How does a binder grip a surface where oily side chains lie beside charged ones and exposed backbone? That is the problem at this site on the PH domain of mid1, the anillin-related medial ring protein of Schizosaccharomyces pombe.

The target sequence: LYNEGYLYRLEDSSIRRRFVVLRSKQLNFYAEKGGQYLDTFQLSKTVVSIPMVNFSEAVSNLGLVAGILATSVDRRHVQLFADSKKVCQKWLQVMNSRSF

The starting binder, a nanobody: EVQLLESGGGEVQPGGSLRLSCAASGFTFSDYVMSWYRQAPGKQREWVSVIWVDGHPIYAESVKGRFTISRDNAKNTLYLQMSSLRAEDTAVYYCAKLQVGRDGYPLGGDPYWGQGTLVTVKP

In silico complex, binder last:
């Protein structure tokens, strides 16, 4: 499956708006559409779930309404947020189809 | 010193339109996520809309399709175009600078608030 679009990634103690491309089993992150490649998160052998924690007021103040947590068996993780529940569900669906 | 000065509030009939402005100073405006909030009498302040540094807007469900947030980085000004106004939109509207800039600085900082501008939609 292939998907692309903007999501919001938790990076250390901040959230950044990133262009995300899912191709094969890789999430590729870019500073913006058509912009600088940043890094890749491998989805092989990962569990993709909805975070259990409540959204903080700071996250809600950014207009973000849903989240996705992907955790690999080697304990790497990426936490993503979306500004639309539909967008989040689409990403959850496509990431789950690729994670194992 | 961060300053946010709202203007453009007033009385309007239901179905009417208003454009709010927020003149910003004391920080690099183009580097920060900016937002509008509102507080109706007797209610908690609520989030209305946010605009990211790249101009991407997000709206509360209650205002989607009726309000448009925008920014003019050359004029250091944030805008809120309100249309199809309803009685429940009556509130003091606040401009806010969020603590999330281009470099993604720390979550959890409180917004800097303006003084607010009153919007009254007549019954």
């Amino acid at each position: 499956l292939y998907n692309e679009g903007y999501l919001y990634r938790l990076e250390d103690s901040s959230i950044r708006r990133r262009f995300v491309v899912l191709r094969s089993k890789q999430l590729n992150f870019y500073a913006e559409k058509g912009g600088q490649y940043l890094d890749t998160f491998q989805l092989s052998k990962t569990v993709v779930s909805i975070p259990m924690v409540n959204f903080s007021e700071a996250v809600s103040n950014l207009g973000l309404v849903a989240g996705i947590l992907a955790t690999s068996v080697d304990r790497r993780h990426v936490q993503l947020f979306a500004d639309s529940k539909k967008v989040c569900q689409k990403w959850l669906q496509v990431m789950n189809s690729r994670s194992f | 010193e961060v300053q946010l000065l709202e203007s453009g509030g007033g009385e309007v009939q239901p179905g009417g339109s208003l454009r709010l402005s927020c003149a910003a100073s004391g920080f690099t405006f183009s580097d920060y996520v900016m937002s509008w909030y509102r507080q109706a009498p007797g209610k908690q302040r609520e989030w209305v809309s946010v605009i990211w540094v790249d101009g991407h807007p997000i709206y509360a469900e209650s205002v989607k399709g009726r309000f448009t947030i925008s920014r003019d980085n050359a004029k250091n000004t944030l805008y809120l175009q309100m249309s199809s106004l309803r009685a429940e939109d009556t509130a003091v509207y606040y401009c806010a600078k969020l603590q999330v800039g281009r470099d993604g600085y720390p979550l959890g900082g409180d917004p800097y608030w303006g003084q607010g501008t009153l919007v009254t939609v007549k019954p």

All structures and binding effects here are computed, not measured. Numbering is sequential along each chain, with no antibody scheme. Mutations are always in the binder, and the residues they contact belong to the target.

W52 in CDR2 rests against target Y8 and L62 and hydrogen-bonds to the L62 backbone; G104 in CDR3 grazes S14 and I15. How would you describe the impact of W52I with G104L on binding? Strongly negative, the prediction says. No reliable complex emerges. Losing the broad ring or crowding the loop could be responsible.

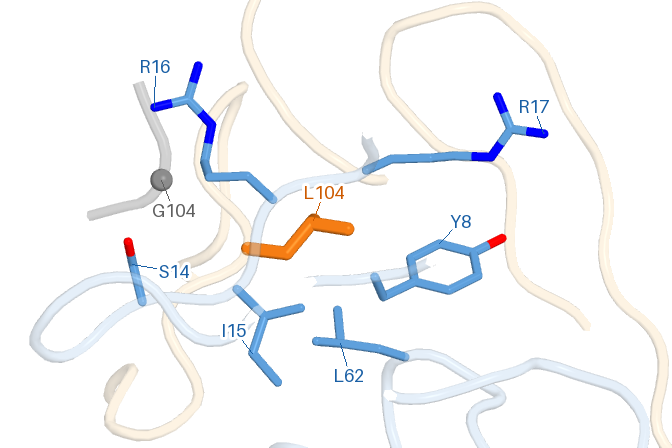
G104L laid onto the earlier pose, with the old residue gray, the new one orange, and target residues including S14 and I15 blue. Each close-up shows one of several predicted models, with close polar atoms joined by dashes; the text follows the consensus of the predictions, so the two can differ.

In CDR3, D103 has no lasting contact and P106 brushes target S13. What do D103G and P106Y do to the interaction? They are predicted to tighten it, and both are kept. Y106 settles against S13 and the pose shifts: binder Y105 gains a backbone hydrogen bond with target I15, while W52 loses its bond to L62. Better packing or a freer loop may explain the gain.

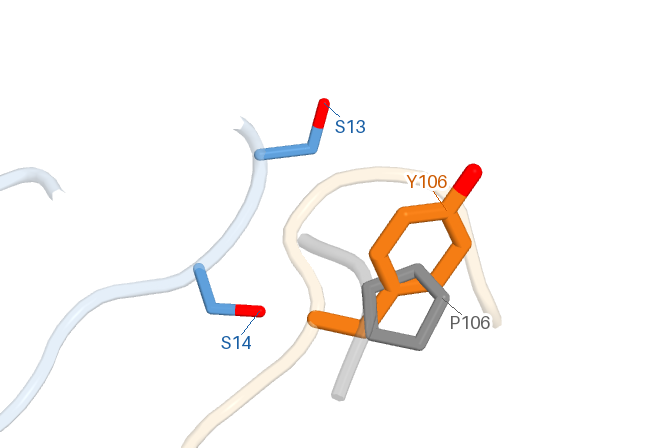
P106Y beside target S13 and S14.

I58 in CDR2 lies against target G63 and D83. What is the expected effect of I58N? It is expected to enhance binding, and joins the best design so far. The asparagine hydrogen-bonds to target Y8 and the L62 backbone, probably satisfying polar groups that a hydrocarbon side chain cannot.

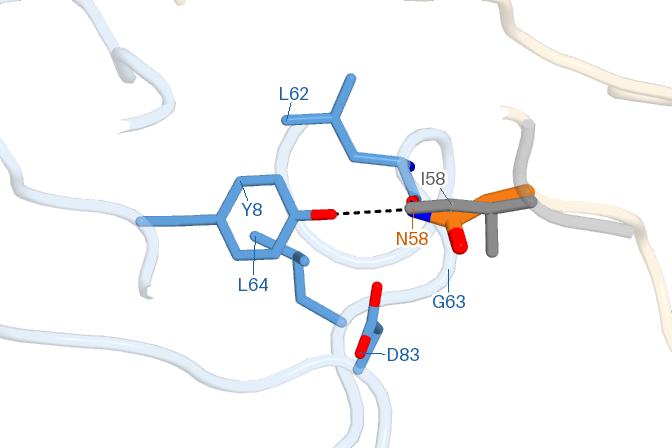
I58N among target Y8, L62, G63 and D83.

N58 now makes those two bonds, while Y105 pairs with the target I15 backbone and touches A58 and L62. Do N58D and Y105P tighten or loosen the modelled complex? They loosen it greatly, leaving no dependable pose. Plausibly, lost donors matter: proline has no backbone NH, and aspartate trades an amide for a negative charge near target D83.

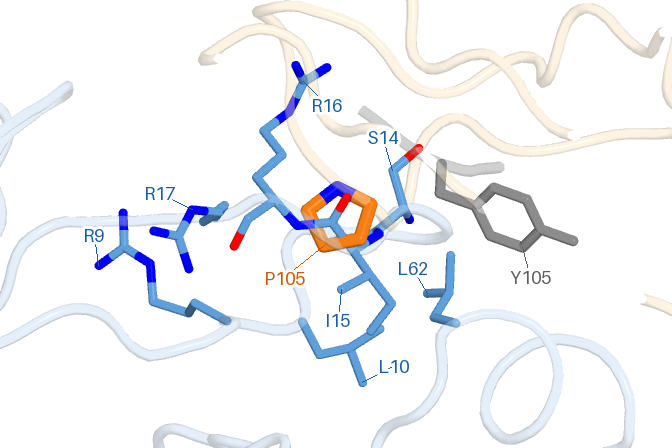
Y105P laid onto the earlier pose, near target I15 and L62.

W52 now spans target Y8, I15, R16, R17 and L62, and Y105 also leans on L62. How would you describe the impact of W52L with Y105L? Very negative, by prediction. The binder cannot be placed with confidence. Two leucines may cover this patch too poorly to replace two aromatic side chains.

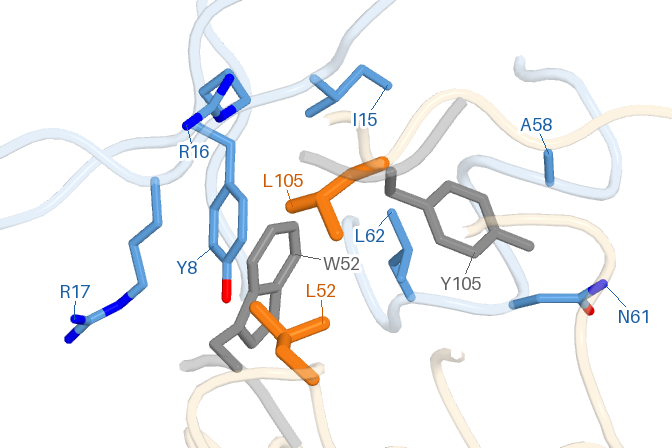
W52L and Y105L with target Y8, I15, R17 and L62.

V50 in CDR2 touches target L62, and G103 skims I15 and R16. What do V50D and G103A do to the interaction? They loosen it sharply in the model, and no convincing arrangement appears. Burying a charge against leucine is a likely cause, though the alanine may contribute.

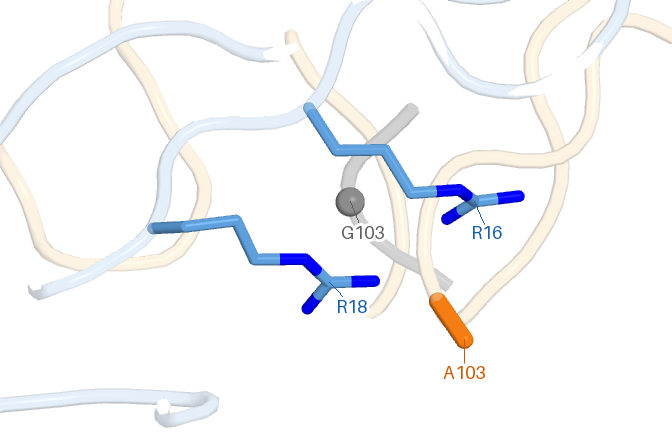
G103A laid onto the earlier pose, near target R16 and R18.

In CDR3, L98 now has no persistent contact, and V100 only just reaches target S14 and R16. What is the expected effect of L98S with V100Q? They are expected to enhance binding greatly, and both are carried forward. Q100 hydrogen-bonds to S14, while S98 finds no steady partner. An amide probably suits that hydroxyl better than valine does, but the two mutations share the credit.

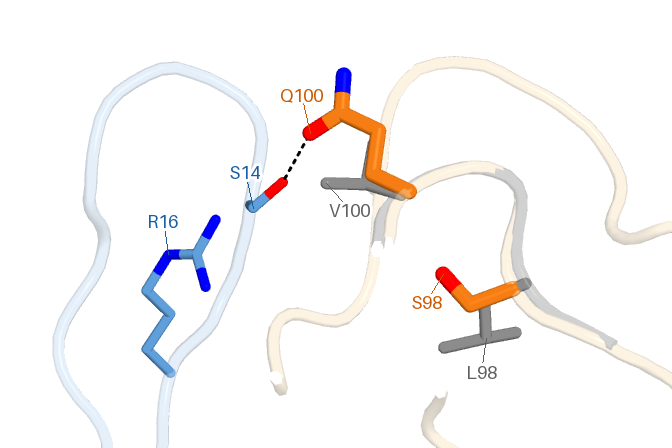
V100Q and L98S with target S14 and R16.

H56 in CDR2 hydrogen-bonds to target Y8 and D83 and lies against R17; Y105 contacts I15 and L62. Do H56F and Y105F tighten or loosen the modelled complex? Neither; it is about the same, and they are not adopted. F56 still meets R17, and F105 keeps both contacts, suggesting that the lost polar groups are dispensable.

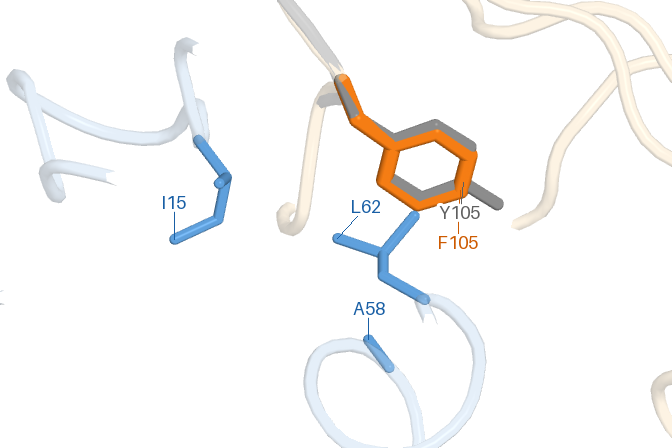
Y105F beside target I15, A58 and L62.

N58 bonds to target Y8 and L62. L107 in CDR3 pairs with the S13 backbone and nestles against I15, A58 and V59. How would you describe the impact of N58R with L107V? Negative, according to the prediction. R58 forms a salt bridge with target D83 but gives up both asparagine bonds, and the shorter V107 misses V59. Either loss could outweigh the bridge.

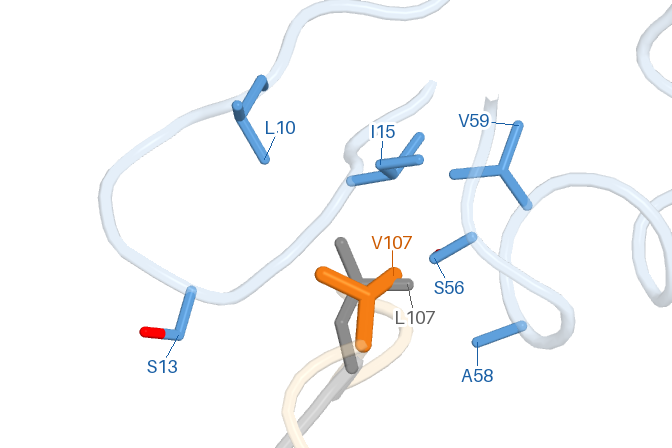
L107V among target S13, I15, A58 and V59.

W52 covers target Y8, I15, R17 and L62, while G103 lightly meets I15 and R16. What do W52F and G103N do to the interaction? They are predicted to loosen it. N103 stays peripheral, and F52 no longer reaches I15. The smaller ring may cost more than new hydrogen bonds elsewhere repay.

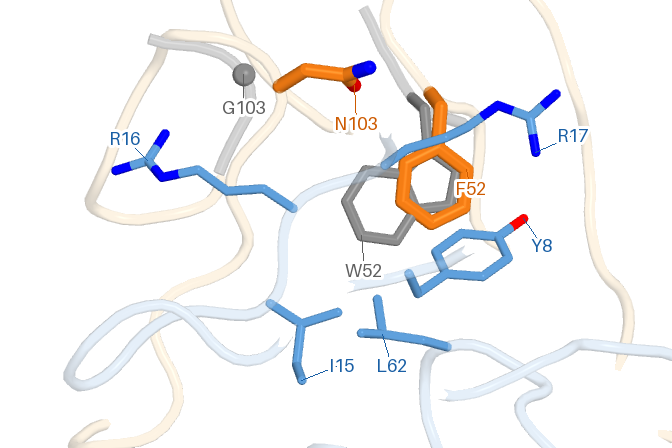
W52F and G103N with target Y8, I15, R16, R17 and L62.

Besides bonding to target Y8 and L62, N58 touches G63 and D83. What is the expected effect of N58M? It is expected to diminish binding. Methionine fits against Y8, G63 and D83 but makes neither hydrogen bond, suggesting that filling this space is not enough.

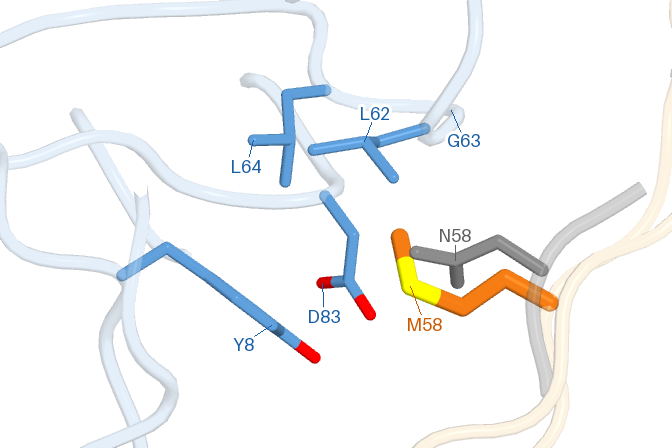
N58M among target Y8, L62, G63 and D83.

N58 links target Y8 and L62, and Q100 bonds to S14. Do N58Q and Q100V tighten or loosen the modelled complex? They loosen it. Q58 preserves both bonds and adds one to D83, whereas V100 merely grazes S14. The lost S14 bond is the likelier cause, although a cost from the longer Q58 cannot be excluded.

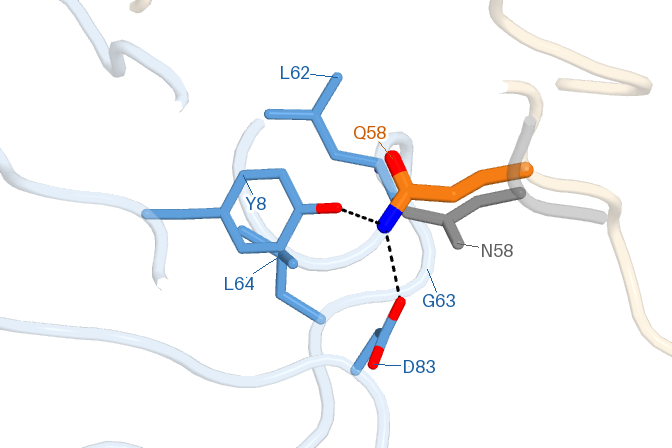
N58Q beside target Y8, L62 and D83.

H56 sits against target R17, bonding to Y8 and D83. How would you describe the impact of H56Y? Negligible, the model suggests, so histidine stays. Tyrosine retains the R17 contact and the D83 bond but not the Y8 bond. As with phenylalanine, a ring against arginine seems sufficient.

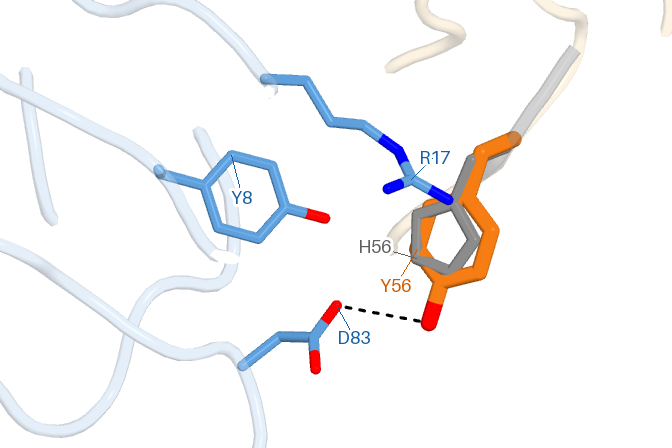
H56Y with target Y8, R17 and D83.

W52 lies across target Y8, I15, R17 and L62, and G101 in CDR3 brushes R16. What do W52Y and G101Q do to the interaction? They loosen it severely, by prediction. Y52 bonds to the L62 backbone but loses the packing against I15 and L62, while Q101 adds no contact. Reduced hydrophobic coverage or the loss of a flexible glycine may be to blame.

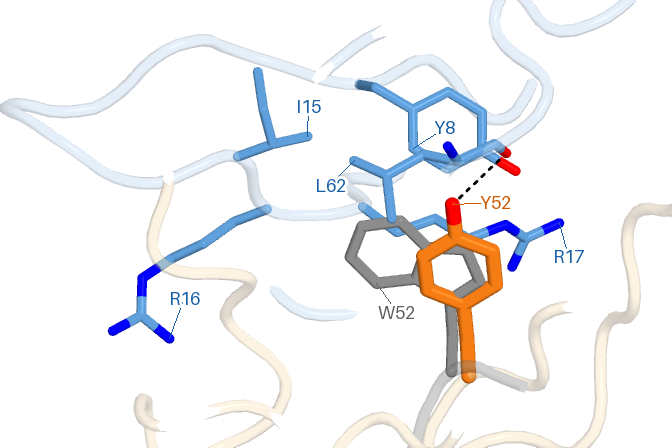
W52Y among target Y8, I15, R17 and L62.

N58 bonds to target Y8 and L62 next to D83, and Y106 rests on S13. What is the expected effect of N58E with Y106V? They are expected to diminish binding greatly, with no trustworthy pose. Glutamate may repel D83, and valine offers S13 less surface.

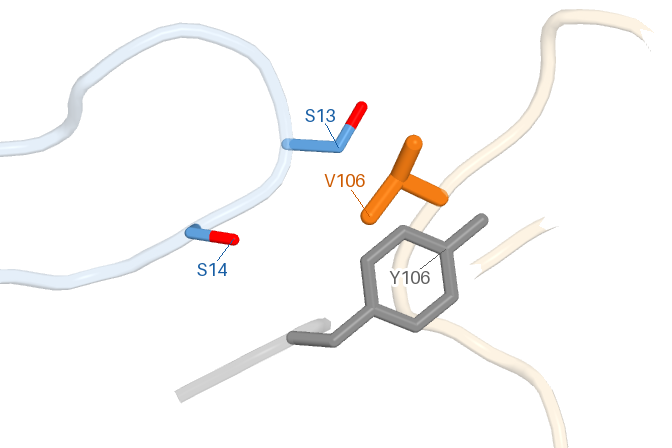
Y106V laid onto the earlier pose, near target S13 and S14.

Q100 bonds to target S14, while Y105 pairs with the I15 backbone and touches L62. Do Q100F and Y105L tighten or loosen the modelled complex? They loosen it greatly. L105 keeps both contacts, but F100 has no steady partner, and binder N58 loses its bond to L62. The missing hydrogen bonds plausibly contribute, though they may not explain so large a drop.

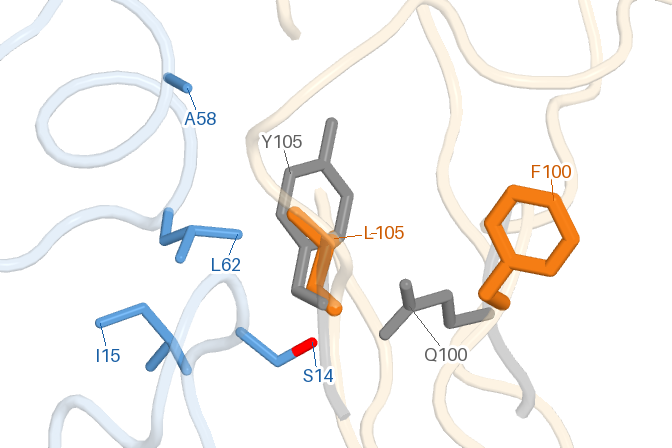
Q100F and Y105L with target S14, I15, A58 and L62.

The best design overall carries I58N, L98S, V100Q, D103G and P106Y. It is predicted to bind far better than the start, with a confidently modelled interface.

Its sequence: EVQLLESGGGEVQPGGSLRLSCAASGFTFSDYVMSWYRQAPGKQREWVSVIWVDGHPNYAESVKGRFTISRDNAKNTLYLQMSSLRAEDTAVYYCAKSQQGRGGYYLGGDPYWGQGTLVTVKP

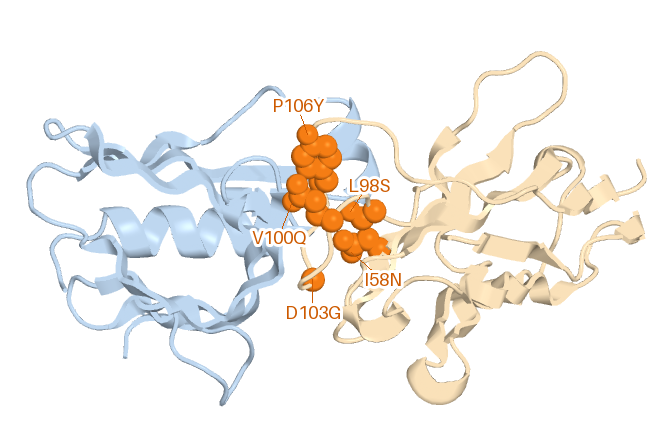
The final complex, with the target pale blue, the binder pale orange and side chains that differ from the start as orange spheres.

The predictions favor a CDR2 with tryptophan at 52 to cover target Y8, I15, R17 and L62, and asparagine at 58 to hydrogen-bond to Y8 and the L62 backbone. Position 56 accepts histidine, phenylalanine or tyrosine against target R17, which also forms a salt bridge with binder D54. Binder W47 and V50 add hydrophobic cover for L62.

In CDR3, they favor glutamine at 100 facing target S14, backbone pairing from 105 and 107 to I15 and S13, tyrosine at 106 against S13, and leucine at 107 reaching V59. Much of this evidence comes from paired mutations, so individual preferences remain inferences. The variants argue against a smaller side chain at 52, a charged or purely hydrophobic one at 58, a hydrophobic one at 100, an acid at 50 and proline at 105.